Editing a nanobody against ribosomal protein eS24

The target is small ribosomal subunit protein eS24 from Euryarchaeota.

Target sequence: MEIEILNKKKNKLLSREEIKFKVKQNGPTPKKDEMAKKLASQFNIDNDQLVVISSLRSRKGLSETIGYAKLYDDLNVLTRIEGSKKAEATDNKTKEG

Starting nanobody, numbered sequentially along its chain: EVQLVESGGGLVQPGGSLRLSCAASGRIPDNWVLAWFRQAPGQEREFVAGIAWKENIKLYADSVRGRFTNSRDNSKNTLYLQMNSLRAEDTAVYYCAALPSSNLLNDDPEKDVKYWGQGTLVTVSS

All structures and binding effects described here are computed predictions, not experimental measurements.

Trial 1. The binder receives Ala52→Ser and Leu59→Lys in CDR2 and Ser102→Arg in CDR3. Ala52 grazes the target's Gln42, Leu59 rests on its Ile5, and Ser102 brushes its Phe43. With these edits, predicted binding holds steady. The new side chains lie against the same partners, but binder Asp107 loses its salt bridge to target Lys12. Small gains and losses may cancel, and the starting design remains the running best.

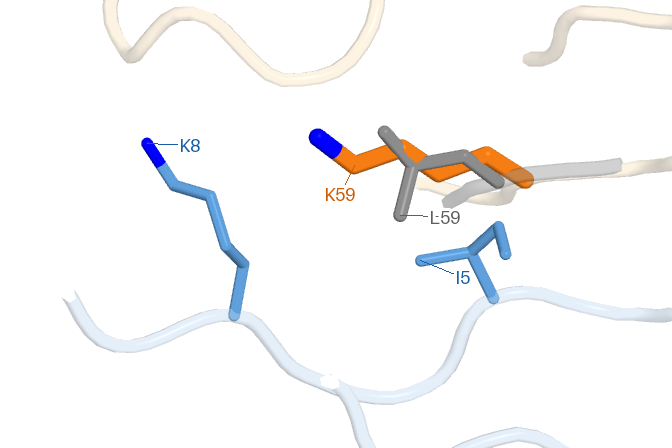
Leu59→Lys beside target Ile5 and Lys8, with the old side chain gray, the new one orange and target residues blue. Only one of the repeated predictions is pictured each time, with dashes for its possible hydrogen bonds; some don't hold up in repeat predictions, and the text doesn't count them.

Trial 2. Val33→Ile enlarges a CDR1 residue at the edge of the target's Gln42. In the model, this variant behaves as a binder equivalent to the running best. Isoleucine also only skims Gln42, so its extra carbon seems to find little use. The edit is not kept.

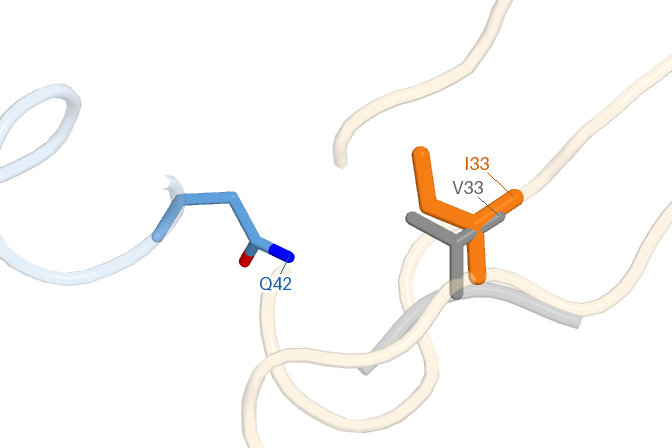
Val33→Ile near target Gln42.

Trial 3. Ile57→Arg in CDR2 is paired with Ser102→Ile. Ile57 nestles among the target's Ile3, Ile5 and Gln42, while Ser102 hardly reaches its Phe43. The predicted effect is to reduce binding sharply, and both edits are dropped. The model cannot place this variant reliably. A charge forced between two isoleucines is a plausible cause, though neither edit is tested alone.

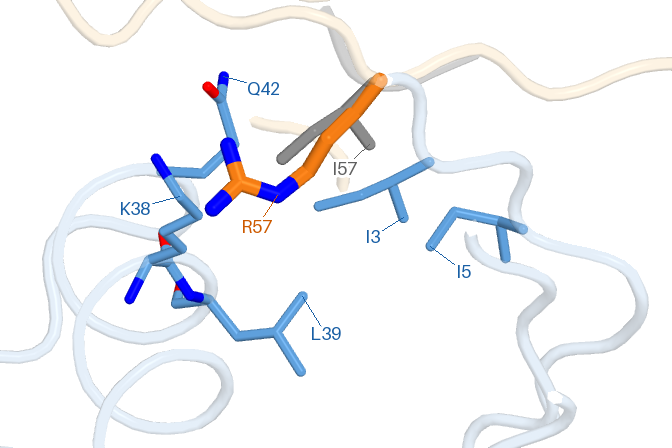
Ile57→Arg laid onto the earlier design's pose, with target Ile3, Ile5, Lys38, Leu39 and Gln42.

Trial 4. Ser101→Lys replaces a CDR3 serine that hydrogen-bonds to the target's Gln42 and lies against its Phe43. The computed verdict is that the edit destabilizes binding, so serine stays. The variant's placement is uncertain, but a long, charged side chain may simply not fit so close to the target's helix.

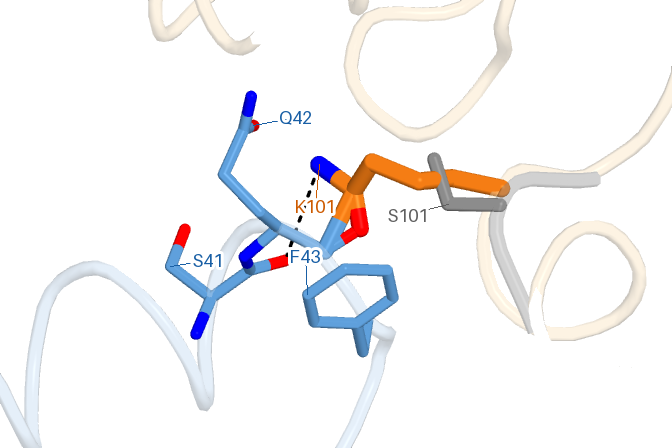
Ser101→Lys with target Ser41, Gln42 and Phe43.

Trial 5. Asn56→Asp alters a CDR2 residue that touches the target's Glu2 and shares a backbone hydrogen bond with its Ile3. Next to the running best, this variant is predicted to bind worse, and it is set aside. No dependable structure emerges, although repulsion between the new carboxylate and Glu2 would be a reasonable explanation.

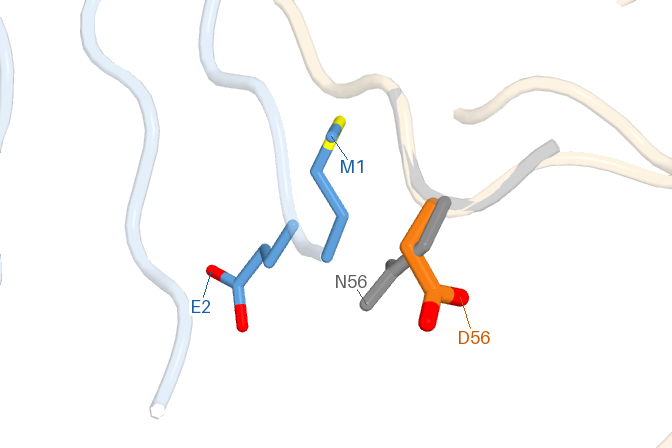
Asn56→Asp beside target Met1 and Glu2.

Trial 6. Glu55→Phe changes a CDR2 residue that forms a salt bridge with the target's Lys38. Once the edit is made, the modelled interaction is strengthened, and this becomes the running best. The ring lies across target Lys38, Ser41 and Gln42, and its backbone hydrogen-bonds to Gln42. Binder Lys54 gains bonds to Ser41 and Gln42, while binder Asn56 lets go of Glu2 and Ile3. Covering the helix surface apparently outweighs an exposed charge pair, for which water competes.

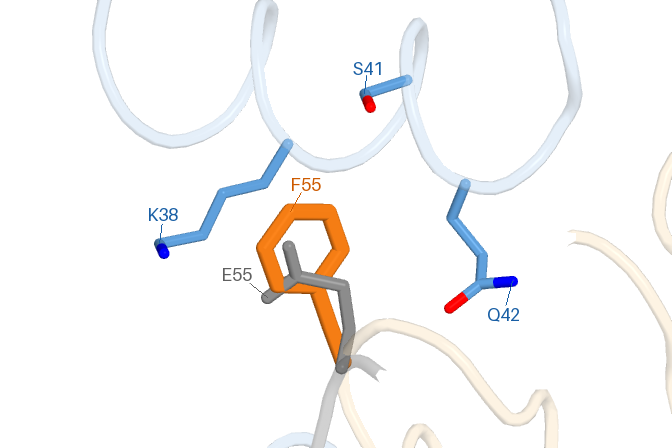
Glu55→Phe with target Lys38, Ser41 and Gln42.

Trial 7. Ser102→Arg and Asp112→Gly are both in CDR3. Ser102 only brushes the target's Phe43, and Asp112 has no lasting target contact. With this pair, predicted binding improves, and both edits are carried forward. Arg102 forms salt bridges with target Glu17 and Asp73 and lies along Phe43 and Ile45, while Gly112 stays clear. Arginine suits a site with acids beside hydrophobic residues. Yet it makes no such bridges in trial 1, so context seems to matter, and the glycine may contribute indirectly.

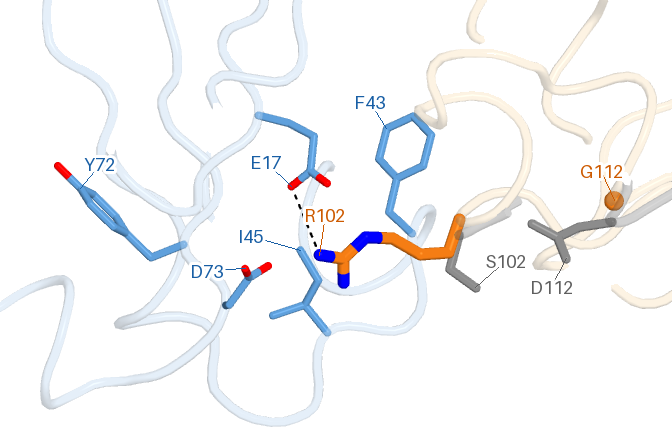
The Ser102→Arg and Asp112→Gly variant, with target Glu17, Phe43, Ile45, Tyr72 and Asp73.

Trial 8. Ser101→Ala and Leu104→Trp also fall in CDR3. Ser101 hydrogen-bonds to the target's Gln42 and touches its Phe43, while Leu104 bonds through its backbone to target Lys8. The variant behaves in the model as an improved binder and becomes the running best. Ala101 gives up the hydrogen bonding but stays against Phe43. Trp104 keeps the backbone bond and spreads over Ile5 and Lys8. The added nonpolar contact may explain the gain, though the edits are not separated.

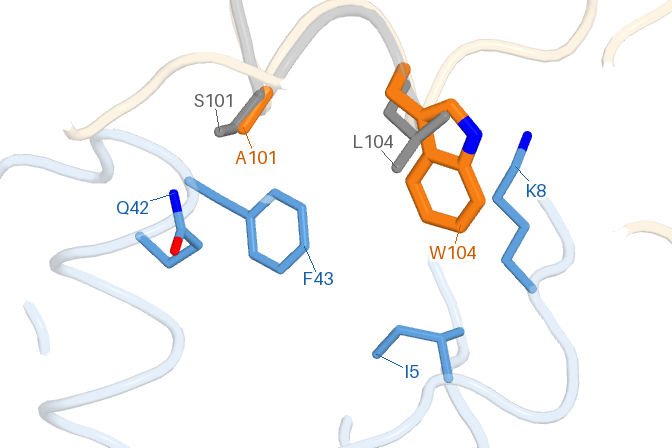
Ser101→Ala and Leu104→Trp with target Ile5, Lys8, Gln42 and Phe43.

Trial 9. Asp30→Thr, Lys58→Leu and Asn103→Ala alter CDR1, CDR2 and CDR3, respectively. The backbone of Asp30 bonds to the target's Gln42. Lys58 pairs its backbone with target Ile3 and Ile5 and touches Glu4, and Asn103 has no steady partner. The predicted effect is to improve binding, and all three edits are kept. The backbone bonds persist, Leu58 contacts both Glu2 and Glu4, and Ala103 remains free. Binder Asn106 gains a hydrogen bond to target Lys10. Fuller coverage of the strand may help, but no single edit can be credited.

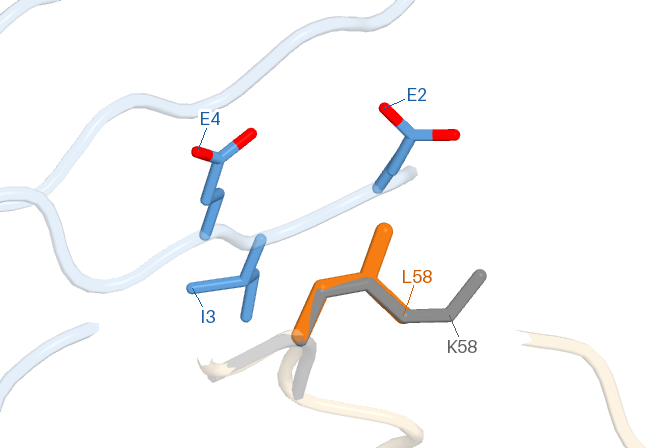
Lys58→Leu with target Glu2, Ile3 and Glu4.

Trial 10. Phe55→Leu and Ile57→Tyr join Pro109→Ile in CDR3. Phe55 covers the target's Lys38, Ser41 and Gln42, Ile57 sits among its Ile3, Ile5 and Gln42, and Pro109 grazes its Lys8. The computed verdict is that this set strongly destabilizes binding, and it is discarded. With no trustworthy structure, the cause is open. Tyrosine may crowd the space between strand and helix, or losing the ring or the proline may unsettle the loops.

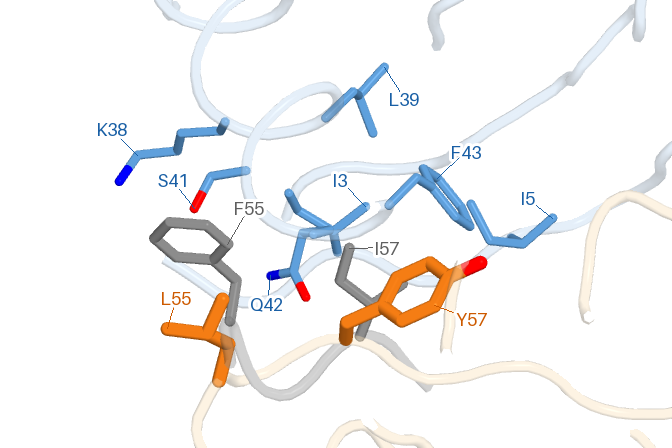
Ile57→Tyr and Phe55→Leu with target Ile3, Ile5, Lys38, Leu39, Ser41, Gln42 and Phe43.

Trial 11. Phe55→Gly and Ile57→Leu change the same CDR2 residues, one on the target's helix and the other between helix and strand. Next to the running best, the variant is expected to bind worse and is not adopted. Leu57 retains target Ile3 and Ile5 and trades Gln42 for Phe43, but Gly55 scarcely reaches Gln42. Binder Thr30 and Lys54 lose hydrogen bonds to Gln42 and Ser41, respectively. The missing ring is the likelier cause, although leucine may share in it.

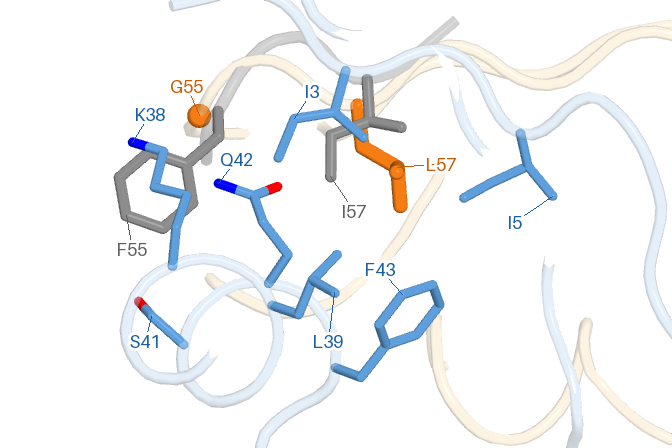
Ile57→Leu and Phe55→Gly with target Ile3, Ile5, Lys38, Leu39, Ser41, Gln42 and Phe43.

Trial 12. Phe55→Leu, Leu58→Asp and Leu59→Ile come together in CDR2. Phe55 lies on the target's helix, Leu58 on its Glu2 and Glu4, and Leu59 on its Ile5. Once these edits are made, the predicted interaction is undermined, so none is kept. Leu55 no longer reaches Ser41. Asp58 keeps the backbone pairing but leaves Glu2, and Ile59 still meets Ile5. Reduced coverage and an acid placed beside Glu4 could both contribute.

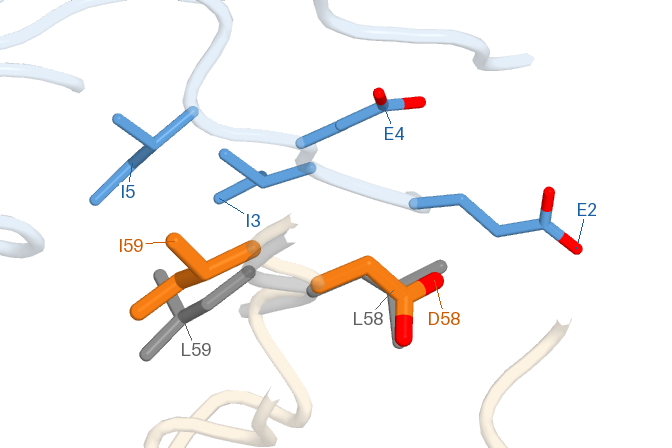
Leu58→Asp and Leu59→Ile with target Glu2, Ile3, Glu4 and Ile5.

Trial 13. Phe55→Asp puts an acid in place of the ring on the target's Lys38, Ser41 and Gln42. With this edit, predicted binding weakens greatly, and phenylalanine stays. Asp55 forms a salt bridge with Lys38, but binder Thr30 and Lys54 lose their hydrogen bonds to the helix, and binder Asn56 returns to target Glu2 and Ile3. This largely reverses trial 6, suggesting that the ring helps seat its neighbors.

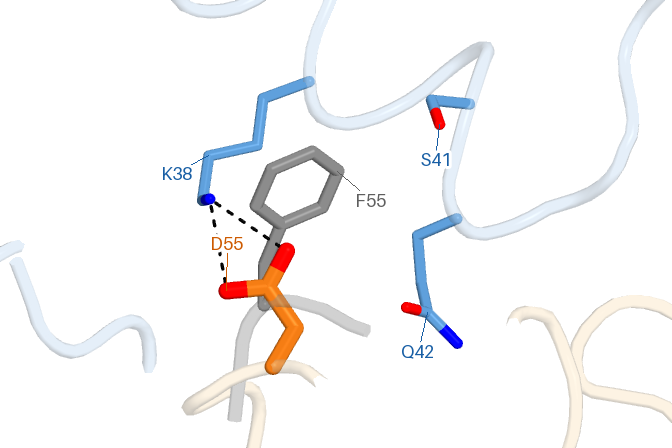
Phe55→Asp with target Lys38, Ser41 and Gln42.

Trial 14. Asp107→Glu lengthens a CDR3 residue that just reaches the target's Lys10 and Lys12. The modelled variant behaves as a binder equivalent to the running best, which stands. Glu107 leans on Lys10 and forms a salt bridge with Lys12, while binder Asn106 loses its bond to Lys10. As in trial 6, an exposed charge pair appears to be worth little.

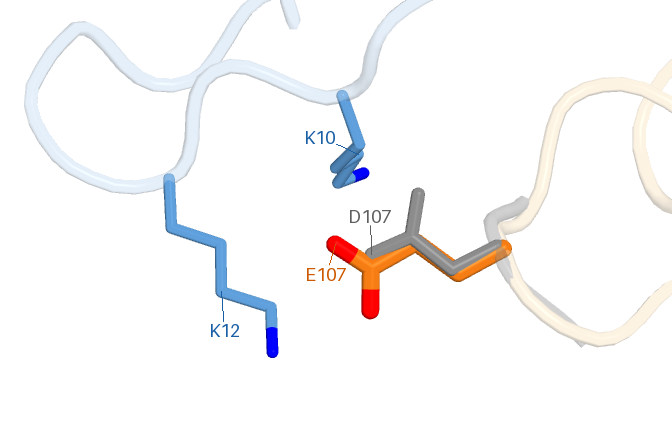
Asp107→Glu with target Lys10 and Lys12.

Trial 15. Lys54→Thr shortens a CDR2 residue that hydrogen-bonds to the target's Ser41 and, through its backbone, to Gln42. The predicted effect is to reduce binding severely, so lysine is retained. Thr54 makes neither bond. Binder Thr30, Arg102 and Trp104 also lose contacts with target Gln42, Phe43 and Ile5, respectively. Lysine's reach may therefore help position the whole binder.

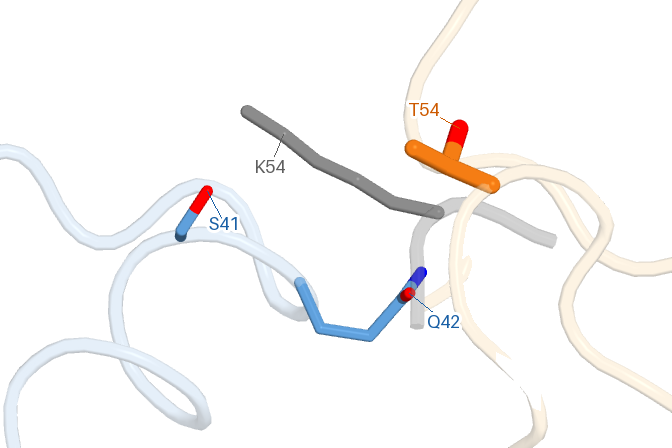
Lys54→Thr with target Ser41 and Gln42.

Trial 16. Phe55→Asn swaps the ring on the target's Lys38, Ser41 and Gln42 for a small amide. The computed verdict is that the edit destabilizes binding, and it is dropped. Asn55 keeps the backbone bond to Gln42 and hydrogen-bonds to Ser41, but binder Lys54 loses its own bond to Ser41, and the contact with Lys38 disappears. Polar bonding seems a poor substitute for the ring's breadth.

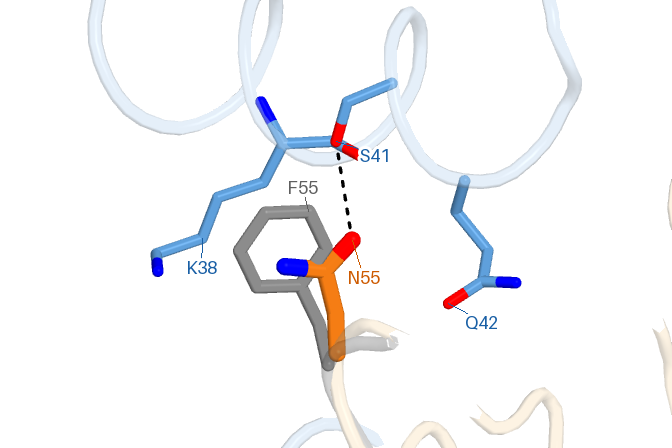
Phe55→Asn with target Lys38, Ser41 and Gln42.

The best design overall is that of trial 9, predicted to bind far better than the start. It carries Asp30→Thr, Glu55→Phe, Lys58→Leu, Ser101→Ala, Ser102→Arg, Asn103→Ala, Leu104→Trp and Asp112→Gly.

Final sequence: EVQLVESGGGLVQPGGSLRLSCAASGRIPTNWVLAWFRQAPGQEREFVAGIAWKFNILLYADSVRGRFTNSRDNSKNTLYLQMNSLRAEDTAVYYCAALPARAWLNDDPEKGVKYWGQGTLVTVSS

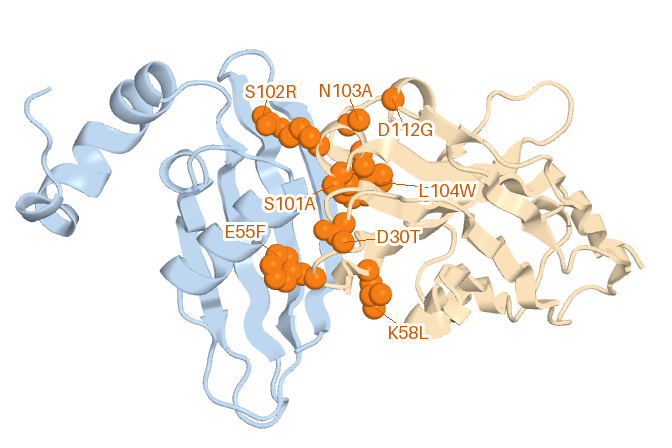
The whole final complex, with the target pale blue, the binder pale orange and side chains that differ from the start as orange spheres.

The predictions favor a binder that holds both the target's helix, from Lys38 to Phe43, and its strand, from Glu2 to Lys8. On the helix, the clearest preferences are an aromatic ring at binder position 55 and a long hydrogen-bonding lysine at 54. Along the strand, the favored design has isoleucine at 57, leucines at 58 and 59 and tryptophan at 104, with backbone pairing at 58. A small residue at 101 fits against target Phe43, and arginine at 102 can reach target Glu17 and Asp73. Support for positions 57 to 59, 102 and 104 comes only from combined edits.

The predictions disfavor acidic or small polar residues at binder position 55, threonine at 54, lysine at 101 and aspartate at 56. Less certainly, they argue against charged or bulky residues at 57 and an acid at 58. Salt bridges to the target's Lys12 and Lys38 appear to offer less than close-fitting nonpolar contact supported by hydrogen bonds.